Minibinder mutations at a largely nonpolar site on an archaeal protein

The site on this target, an archaeal protein annotated as a putative phage metallopeptidase domain-containing protein, posed a problem of covering uneven nonpolar surface. Aliphatic side chains on a helical segment and its neighboring loops lay beside a strand face that mixed aromatic rings with polar groups. A helical minibinder of 78 residues had to fit both regions.

Target sequence: MQYMDAPDIRQRMEHIVRTVGMDHVDLTRVACFRSKGSSTRRIIARCHGLPKVMQLGLNTRAFYCIEMISERFDRMSEDDQTYVLIHELMHIPKSFGGGFRQHDFVCRREVQKVQKLYRQRCDPEARNGSVLDQLKTAFKMNAGKE

Starting binder sequence: MKYKGLSDEEQKKLDKLQKKLAKKQVAMEKGIPSDVKITEEEKELMKRVYRNASPLEILEMIAEMDKLQEEEKKKLEQ

In silico complex, binder last:
Amino acid sequence: MQYMDAPDIRQRMEHIVRTVGMDHVDLTRVACFRSKGSSTRRIIARCHGLPKVMQLGLNTRAFYCIEMISERFDRMSEDDQTYVLIHELMHIPKSFGGGFRQHDFVCRREVQKVQKLYRQRCDPEARNGSVLDQLKTAFKMNAGKE
Amino acid sequence: MKYKGLSDEEQKKLDKLQKKLAKKQVAMEKGIPSDVKITEEEKELMKRVYRNASPLEILEMIAEMDKLQEEEKKKLEQ
Repeated sequence: MQYMDAPDIRQRMEHIVRTVGMDHVDLTRVACFRSKGSSTRRIIARCHGLPKVMQLGLNTRAFYCIEMISERFDRMSEDDQTYVLIHELMHIPKSFGGGFRQHDFVCRREVQKVQKLYRQRCDPEARNGSVLDQLKTAFKMNAGKE
Repeated sequence: MKYKGLSDEEQKKLDKLQKKLAKKQVAMEKGIPSDVKITEEEKELMKRVYRNASPLEILEMIAEMDKLQEEEKKKLEQ
């Protein structure tokens, strides 16, 4: 297994976070990597978190590494890659809460809603104030679980 | 995994510590009591390694912990 820095993926994640307004994502606590030589055939991406026992022992906050398995991720369409990136981003913010359980529920339907908003925001024809309202509505549904 | 700046003795201690942490982490996730004790010396070693580690080295620490946790889960499933 070999890990490599992925500044292109980081740039895409930053664009997603800004475009859809993911206020709960702290990208200063996230690192992005590609991997080669993975034996898995089912996994496209992994969200690695500093384990709770390490957070307690180190007296530090959560830190996350998003690994894209290059053999699978790089072959996907741009749209499918965007889905994966949004999924991992939505997963990370929920895990920051000091616990890694329950509150970080992320399902396909929720990811698809965020992806629709991302596409609409990137569409040149979707430039009026309703795009901002759509983003606020999407994040209200995710954040309403607080 | 070898981290830059550790003696061979310190690396062996870190290897043992990572296995202990993986056991403790799996027990916590499954709601099982753990008899694993992490000493103050081990905590100080972990802090020093983490503080001096590059972001890539931190990723490698986390990935090794994930691997060790999976190995521990398999032992429990026998």

All structures and outcomes were computed by comparing predicted interfaces, and none was measured. Each round mutated the best binder so far, called the template, and was judged against it.

In the starting design, the binder's first helix lay against target Pro51, Lys52 and Val53, and its second against target Leu50, Gly57 and Leu58. The third ran from the strand residues Tyr3, Phe33 and Cys65 of the target to its Pro51 and Met54.

Round 1 introduced Leu56→Met/Met61→Tyr/Ile62→Arg, and the variant was predicted to bind more weakly. These third-helix residues had rested on target Phe33, Met54, and Gly49 and Leu50, respectively. The variant could not be placed reliably on the target, so its contacts were unknown. A long, charged arginine on a nonpolar patch was one plausible cause, though it was not tested alone.

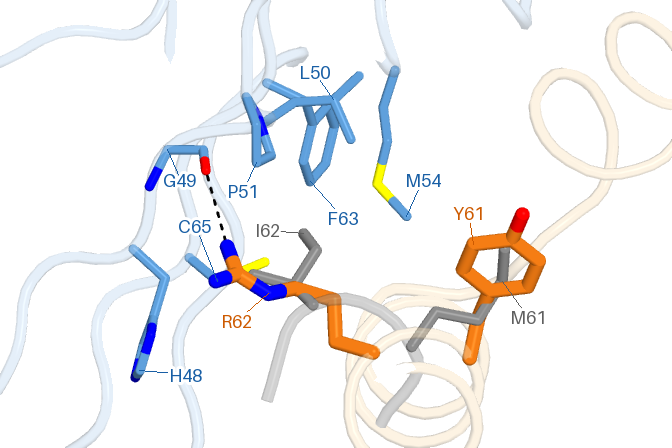
Binder Ile62→Arg and Met61→Tyr are shown near target Gly49, Leu50 and Met54, with old side chains in gray, new ones in orange and target residues in blue. Dashes in these pictures mark polar contacts in a single prediction; the discussion ignores those that don't recur across predictions.

In round 2, Glu60→Leu/Ala63→Leu came out far ahead in the prediction and became the template. Both positions lay on the third helix near target Tyr3. Leu60 only grazed that residue, as the glutamate had, and Leu63 kept the contact made by alanine. With so little change in partners, the gain may have come from a fuller nonpolar covering of the ring, but the separate contributions were unresolved.

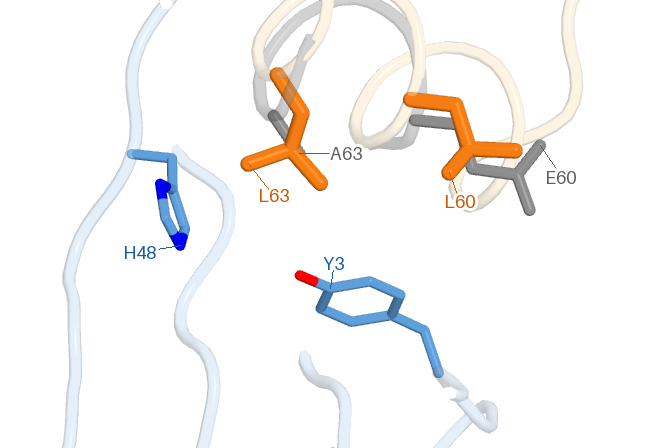
Binder Glu60→Leu and Ala63→Leu are shown with target Tyr3 and His48.

Round 3 tested Met28→Glu/Leu59→Phe, which was predicted to impair binding greatly. Binder Met28, on the first helix, had lain against target Lys52 and Val53, whereas Glu28 held no lasting contact despite the nearby positive charge. Phe59 kept the leucine's partners, target Tyr3, Phe33, His48 and Cys65, and also reached Glu67. The loss of nonpolar contact at position 28 was therefore the likelier cause.

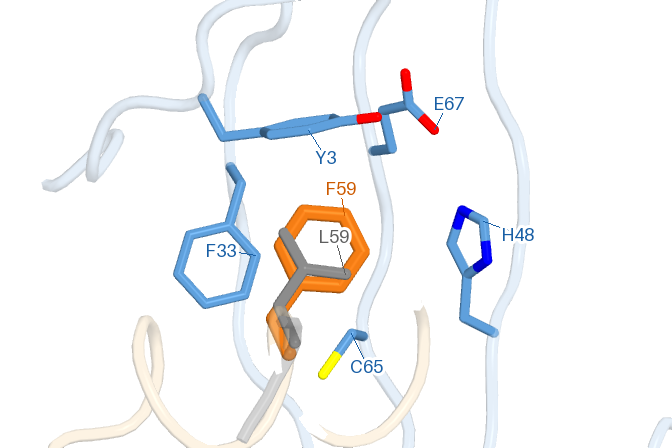
Binder Leu59→Phe is shown among target Tyr3, Phe33, His48, Cys65 and Glu67.

With Met46→Leu/Pro55→His/Leu59→Phe in round 4, the design was predicted to bind more tightly, and all three mutations were carried forward. Leu46, on the second helix, retained target Leu58 but lost Gly57. Pro55 had only skimmed the strands, while His55 settled against target Ala31 and Phe63. Phe59 again extended to target Glu67, and binder Leu56 and Leu60 both closed on target Tyr3. Broader coverage of the strand face could explain the gain, although no single mutation could be credited.

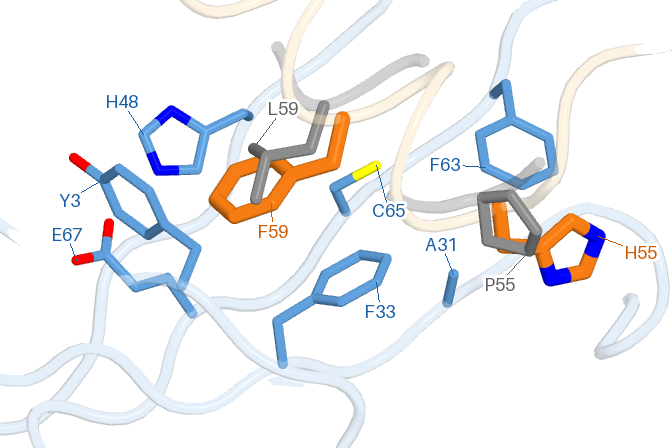
Binder Pro55→His and Leu59→Phe are shown with target Tyr3, Ala31, Phe33 and Phe63.

His55→Met/Leu63→Ile, in round 5, came out behind in the prediction. Met55 kept target Phe63 but lost Ala31. Binder Leu63 by now touched target Tyr3 and His48, and isoleucine retained only His48. Both replacements were nonpolar, which suggested that side-chain shape mattered as well as hydrophobicity.

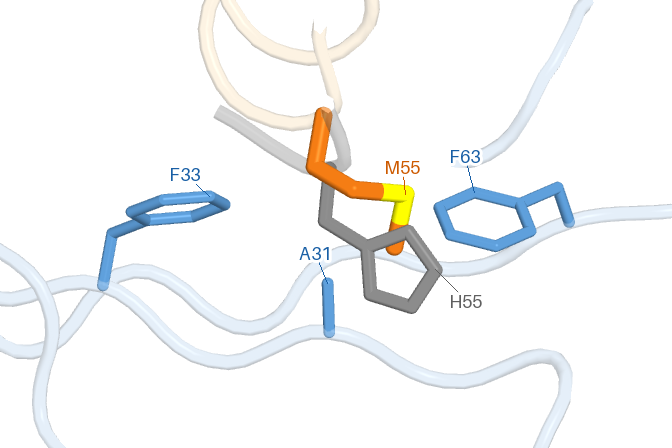
Binder His55→Met is shown beside target Ala31, Phe33 and Phe63.

Round 6 combined Leu21→Phe/Leu56→Glu, and weaker binding was predicted. On the first helix, Phe21 added target Met54 and Gly57 to the existing Val53 contact. Binder Leu46 also gained target Met54, and binder Ile62 gained target His48. Glu56, however, kept target Phe33 and lost Tyr3. A carboxylate beside these aromatic rings may have cost more than the added contacts returned.

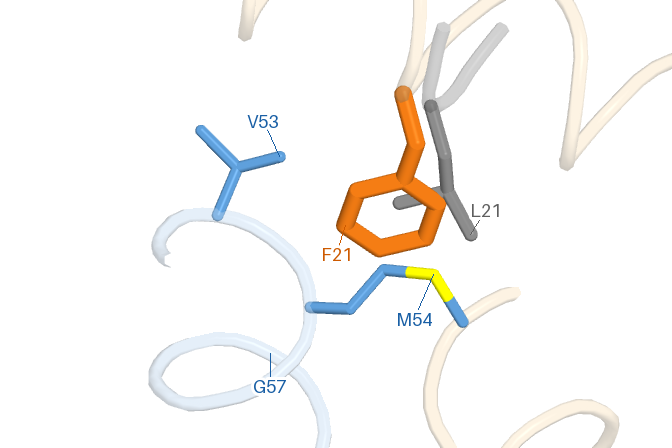
Binder Leu21→Phe is shown with target Val53, Met54 and Gly57.

The prediction put Tyr50→Phe/Phe59→His, the round 7 variant, far behind the template. Phe50, on the second helix, preserved the tyrosine's contacts with target Leu50 and Leu58. His59 stayed on target Tyr3, Phe33 and Cys65 but withdrew from His48 and Glu67, while binder Ile62 picked up target His48. The smaller, more polar ring probably suited this patch less well, although the missing tyrosine hydroxyl could also have contributed.

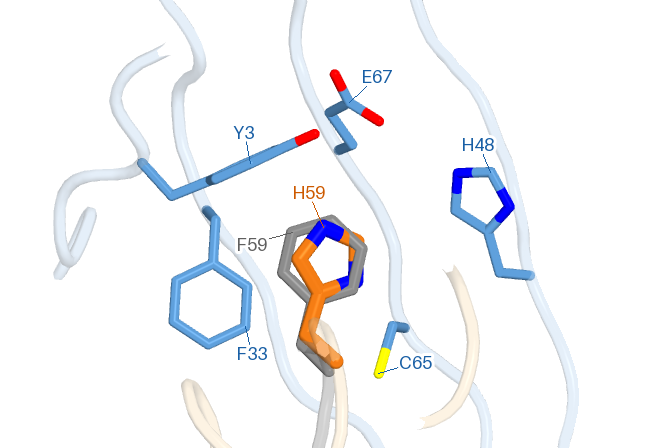
Binder Phe59→His is shown against target Tyr3, Phe33, His48, Cys65 and Glu67.

Round 8 made the single mutation Met28→Lys, which was predicted to impair binding. The lysine still touched target Lys52 but lost Val53, and it placed like charges close together. Taken with the glutamate of round 3, this suggested that position 28 needed nonpolar contact with the valine, which neither charged residue supplied.

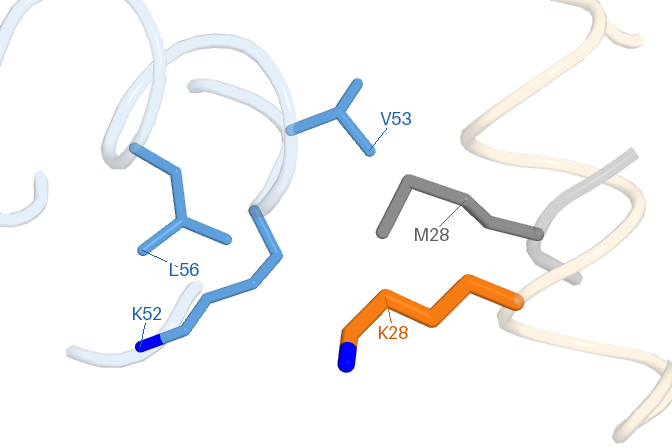
Binder Met28→Lys is shown near target Lys52, Val53 and Leu56.

In round 9, Lys43→Thr/Phe59→His was predicted to bind more weakly. Position 43, on the second helix, remained at the fringe of target Gly57 with either residue. His59 again lost target His48 and Glu67, and binder Ile62 again reached that histidine. The recurrence pointed to His59 as a liability, while the larger drop in round 7 hinted at a further cost from Phe50.

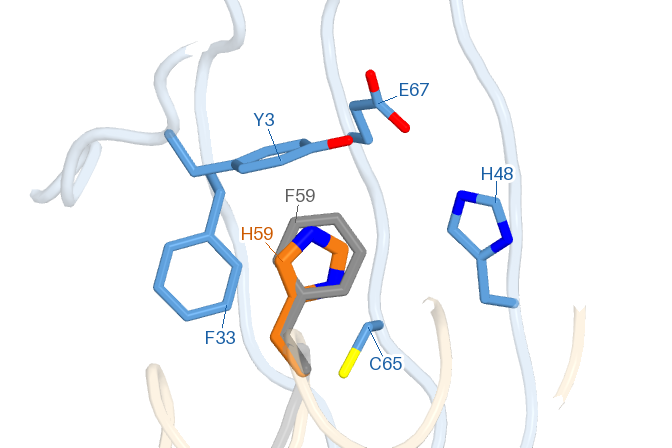
Binder Phe59→His is shown with target Tyr3, Phe33, His48, Cys65 and Glu67.

For Leu46→Gln/Ile58→Leu in round 10, the prediction was much weaker binding. Gln46 still met target Leu58, and the new leucine on the third helix still met target Phe63. The losses lay nearby, where binder Lys47 left target Leu58 and binder Tyr50 left target Leu50. Either the polar amide or the altered branching may have shifted the second helix.

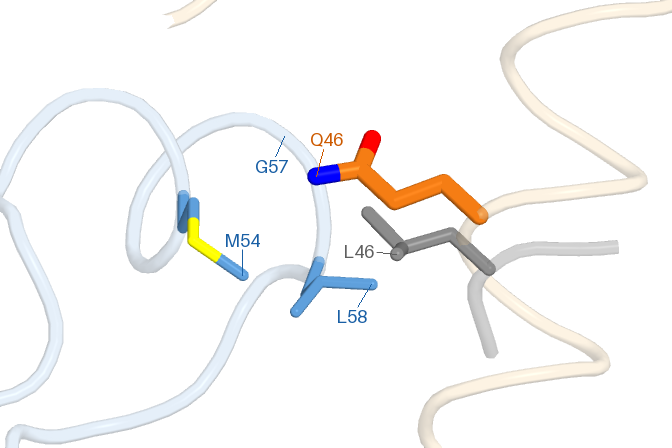
Binder Leu46→Gln is shown near target Met54, Gly57 and Leu58.

Round 11 introduced Phe59→Leu/Asp66→Phe, which left predicted binding about the same, and the template was retained. Leu59 gave up only target Glu67. Asp66, further along the third helix, had brushed target His48, and Phe66 found no stable partner. Unless the effects cancelled, leucine served about as well as phenylalanine at position 59, implying that nonpolar bulk mattered more than aromaticity.

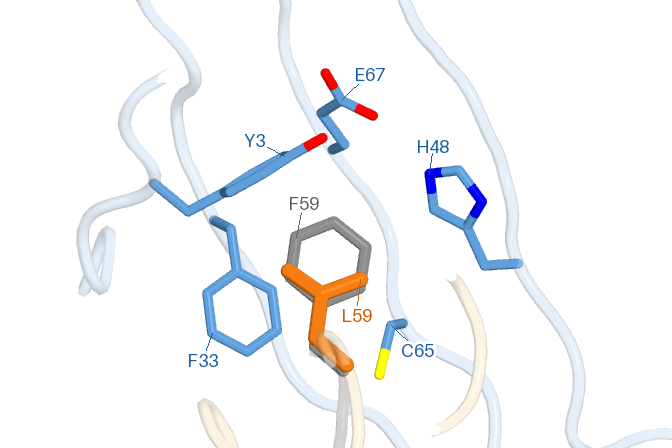
Binder Phe59→Leu is shown among target Tyr3, Phe33, His48, Cys65 and Glu67.

Tyr50→Ile/Leu56→Met/Asp66→Ala followed in round 12 and was predicted to impair binding severely. Ile50 kept target Leu58 but no longer reached Leu50. Met56 retained target Tyr3 and Phe33 and added Met4, while Ala66 lost the marginal contact with target His48. The most evident loss was the ring at position 50, which had bridged the target leucines.

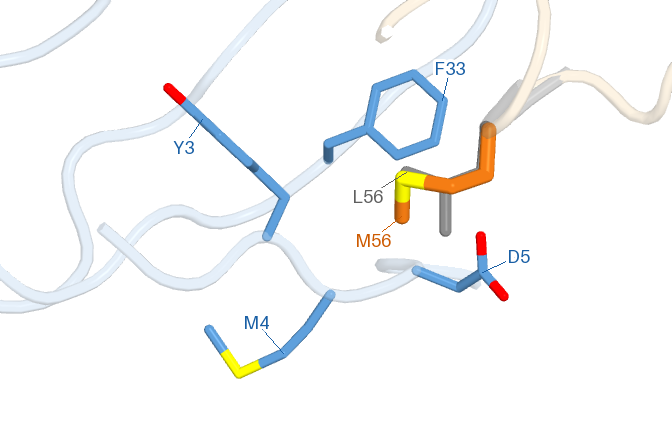
Binder Leu56→Met is shown with target Tyr3, Met4, Asp5 and Phe33.

In round 13, Leu56→Met/Asp66→His came out roughly level in the prediction and was not adopted. Met56 spread from target Tyr3 and Phe33 to Met4 and Asp5, and His66 only skirted target His48 and Gly49. The extra reach brought no evident benefit. Methionine nevertheless appeared tolerated at position 56, which shifted suspicion toward its companion mutations in rounds 1 and 12.

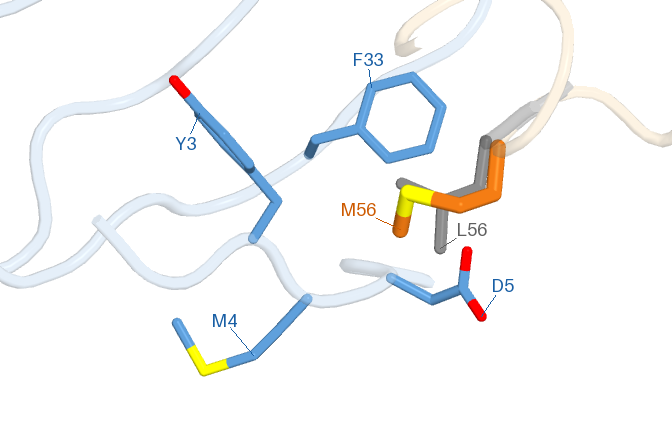
Binder Leu56→Met is shown beside target Tyr3, Met4, Asp5 and Phe33.

Round 14 tested Ile62→Tyr/Gln69→Phe, and the variant was predicted to bind far more weakly. Beyond target Gly49 and Leu50, Tyr62 reached His48, Pro51, Phe63 and Cys65. Both it and binder Tyr50 formed hydrogen bonds to the backbone of target Phe63, and Phe69 lay against target Pro51, which glutamine had scarcely met. However, binder Gln25 lost target Pro51 and its hydrogen bond to the Lys52 backbone, and binder Leu56 lost target Tyr3. The added bulk seemed to have displaced established contacts at both ends of the site.

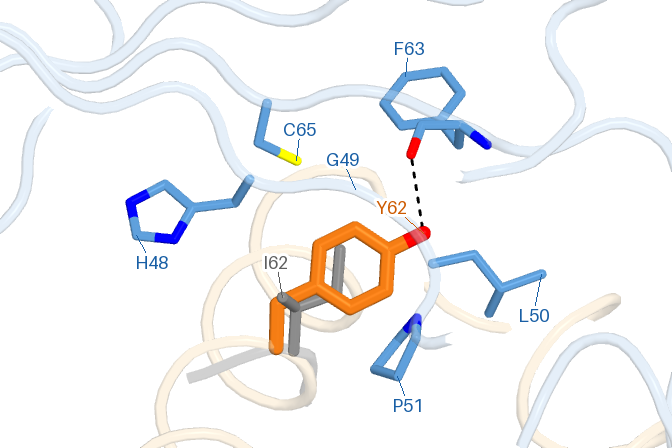
Binder Ile62→Tyr is shown among target His48, Gly49, Leu50, Pro51, Phe63 and Cys65.

In round 15, Leu21→Pro/Phe59→Trp/Gln69→Glu fell far behind in the prediction. The original residues had touched target Val53, the strand face and the edge of Pro51, respectively, but the variant gave no dependable binding arrangement to compare. Proline could have disrupted the first helix, or tryptophan could have crowded the strand face, and the cause remained open.

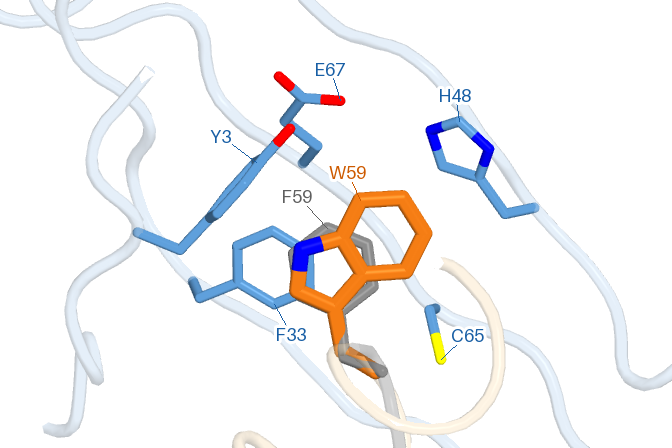
Binder Phe59→Trp is shown near target Tyr3, Phe33, His48, Cys65 and Glu67.

Gln25→Tyr, made alone in round 16, was predicted to impair binding sharply. The tyrosine kept the contacts with target Pro51 and Val53 but lost the glutamine's hydrogen bonds to the backbone of Lys52 and Val53. Binder Met28, Leu56 and Met65 also separated from target Val53, Tyr3 and Pro51, respectively. The amide thus appeared to fix the first helix in place and help align the wider interface.

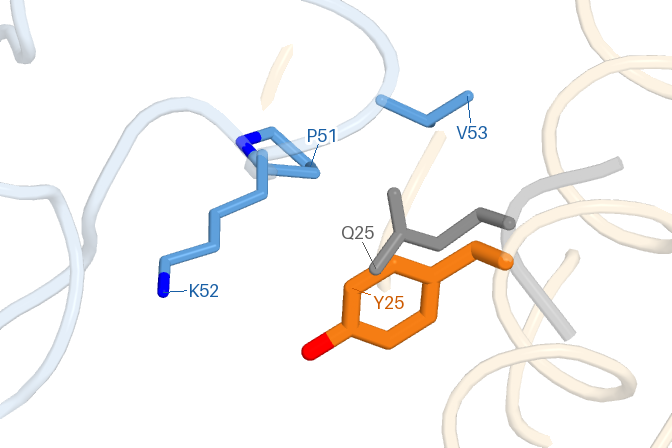
Binder Gln25→Tyr is shown with target Pro51, Lys52 and Val53.

Round 17 made Asp66→Glu, which was predicted to improve binding and became the template. Where aspartate had only brushed target His48, glutamate lay against it and formed a hydrogen bond. The additional methylene group probably brought the carboxylate within reach of the imidazole, an interaction that phenylalanine, alanine and histidine had not made.

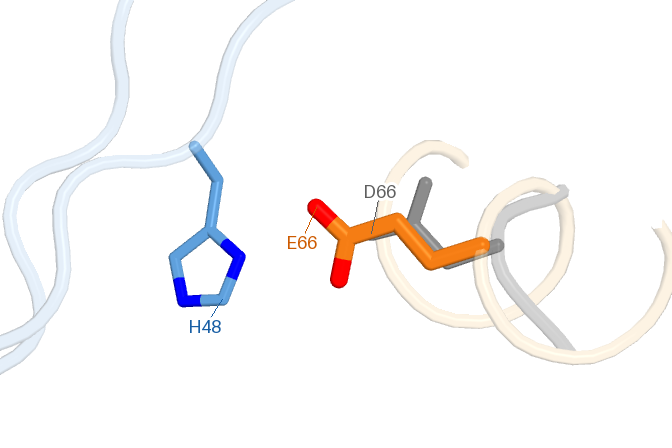
Binder Asp66→Glu is shown with target His48.

The best design overall carried Met46→Leu/Pro55→His/Leu59→Phe/Glu60→Leu/Ala63→Leu/Asp66→Glu. It was predicted to bind far more tightly than the starting design, with a confidently modelled interface.

Final binder sequence: MKYKGLSDEEQKKLDKLQKKLAKKQVAMEKGIPSDVKITEEEKELLKRVYRNASHLEIFLMILEMEKLQEEEKKKLEQ

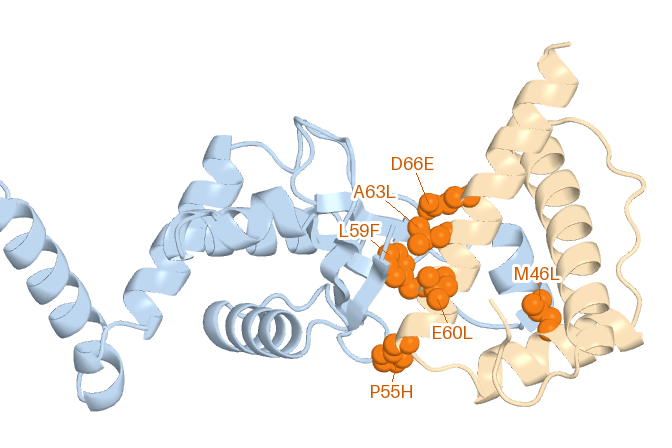
The whole final complex is shown with the target in pale blue, the binder in pale orange and side chains that differ from the start as orange spheres.

Overall, the predictions favored a close nonpolar fit secured by well-placed hydrogen bonds. Single mutations supported binder Gln25 for bonding to the backbone of target Lys52 and Val53, Met28 for covering that valine, and Glu66 for reaching target His48. Combined mutations supported, less directly, leucines at binder positions 60 and 63 over target Tyr3, phenylalanine or leucine at 59, and leucine or methionine at 56. They also favored binder His55 against target Ala31 and Phe63, Tyr50 across target Leu50 and Leu58, a nonpolar residue at 46 and a compact isoleucine at 62.

The predictions disfavored charge at binder position 28 and an aromatic replacement for Gln25. Variants with glutamate at 56, histidine at 59, glutamine at 46, bulky residues at 62 or proline in the first helix also fared poorly, though always alongside other mutations. Additional contacts offered no predicted advantage when they came at the expense of those with target Tyr3 or the backbone around target Lys52.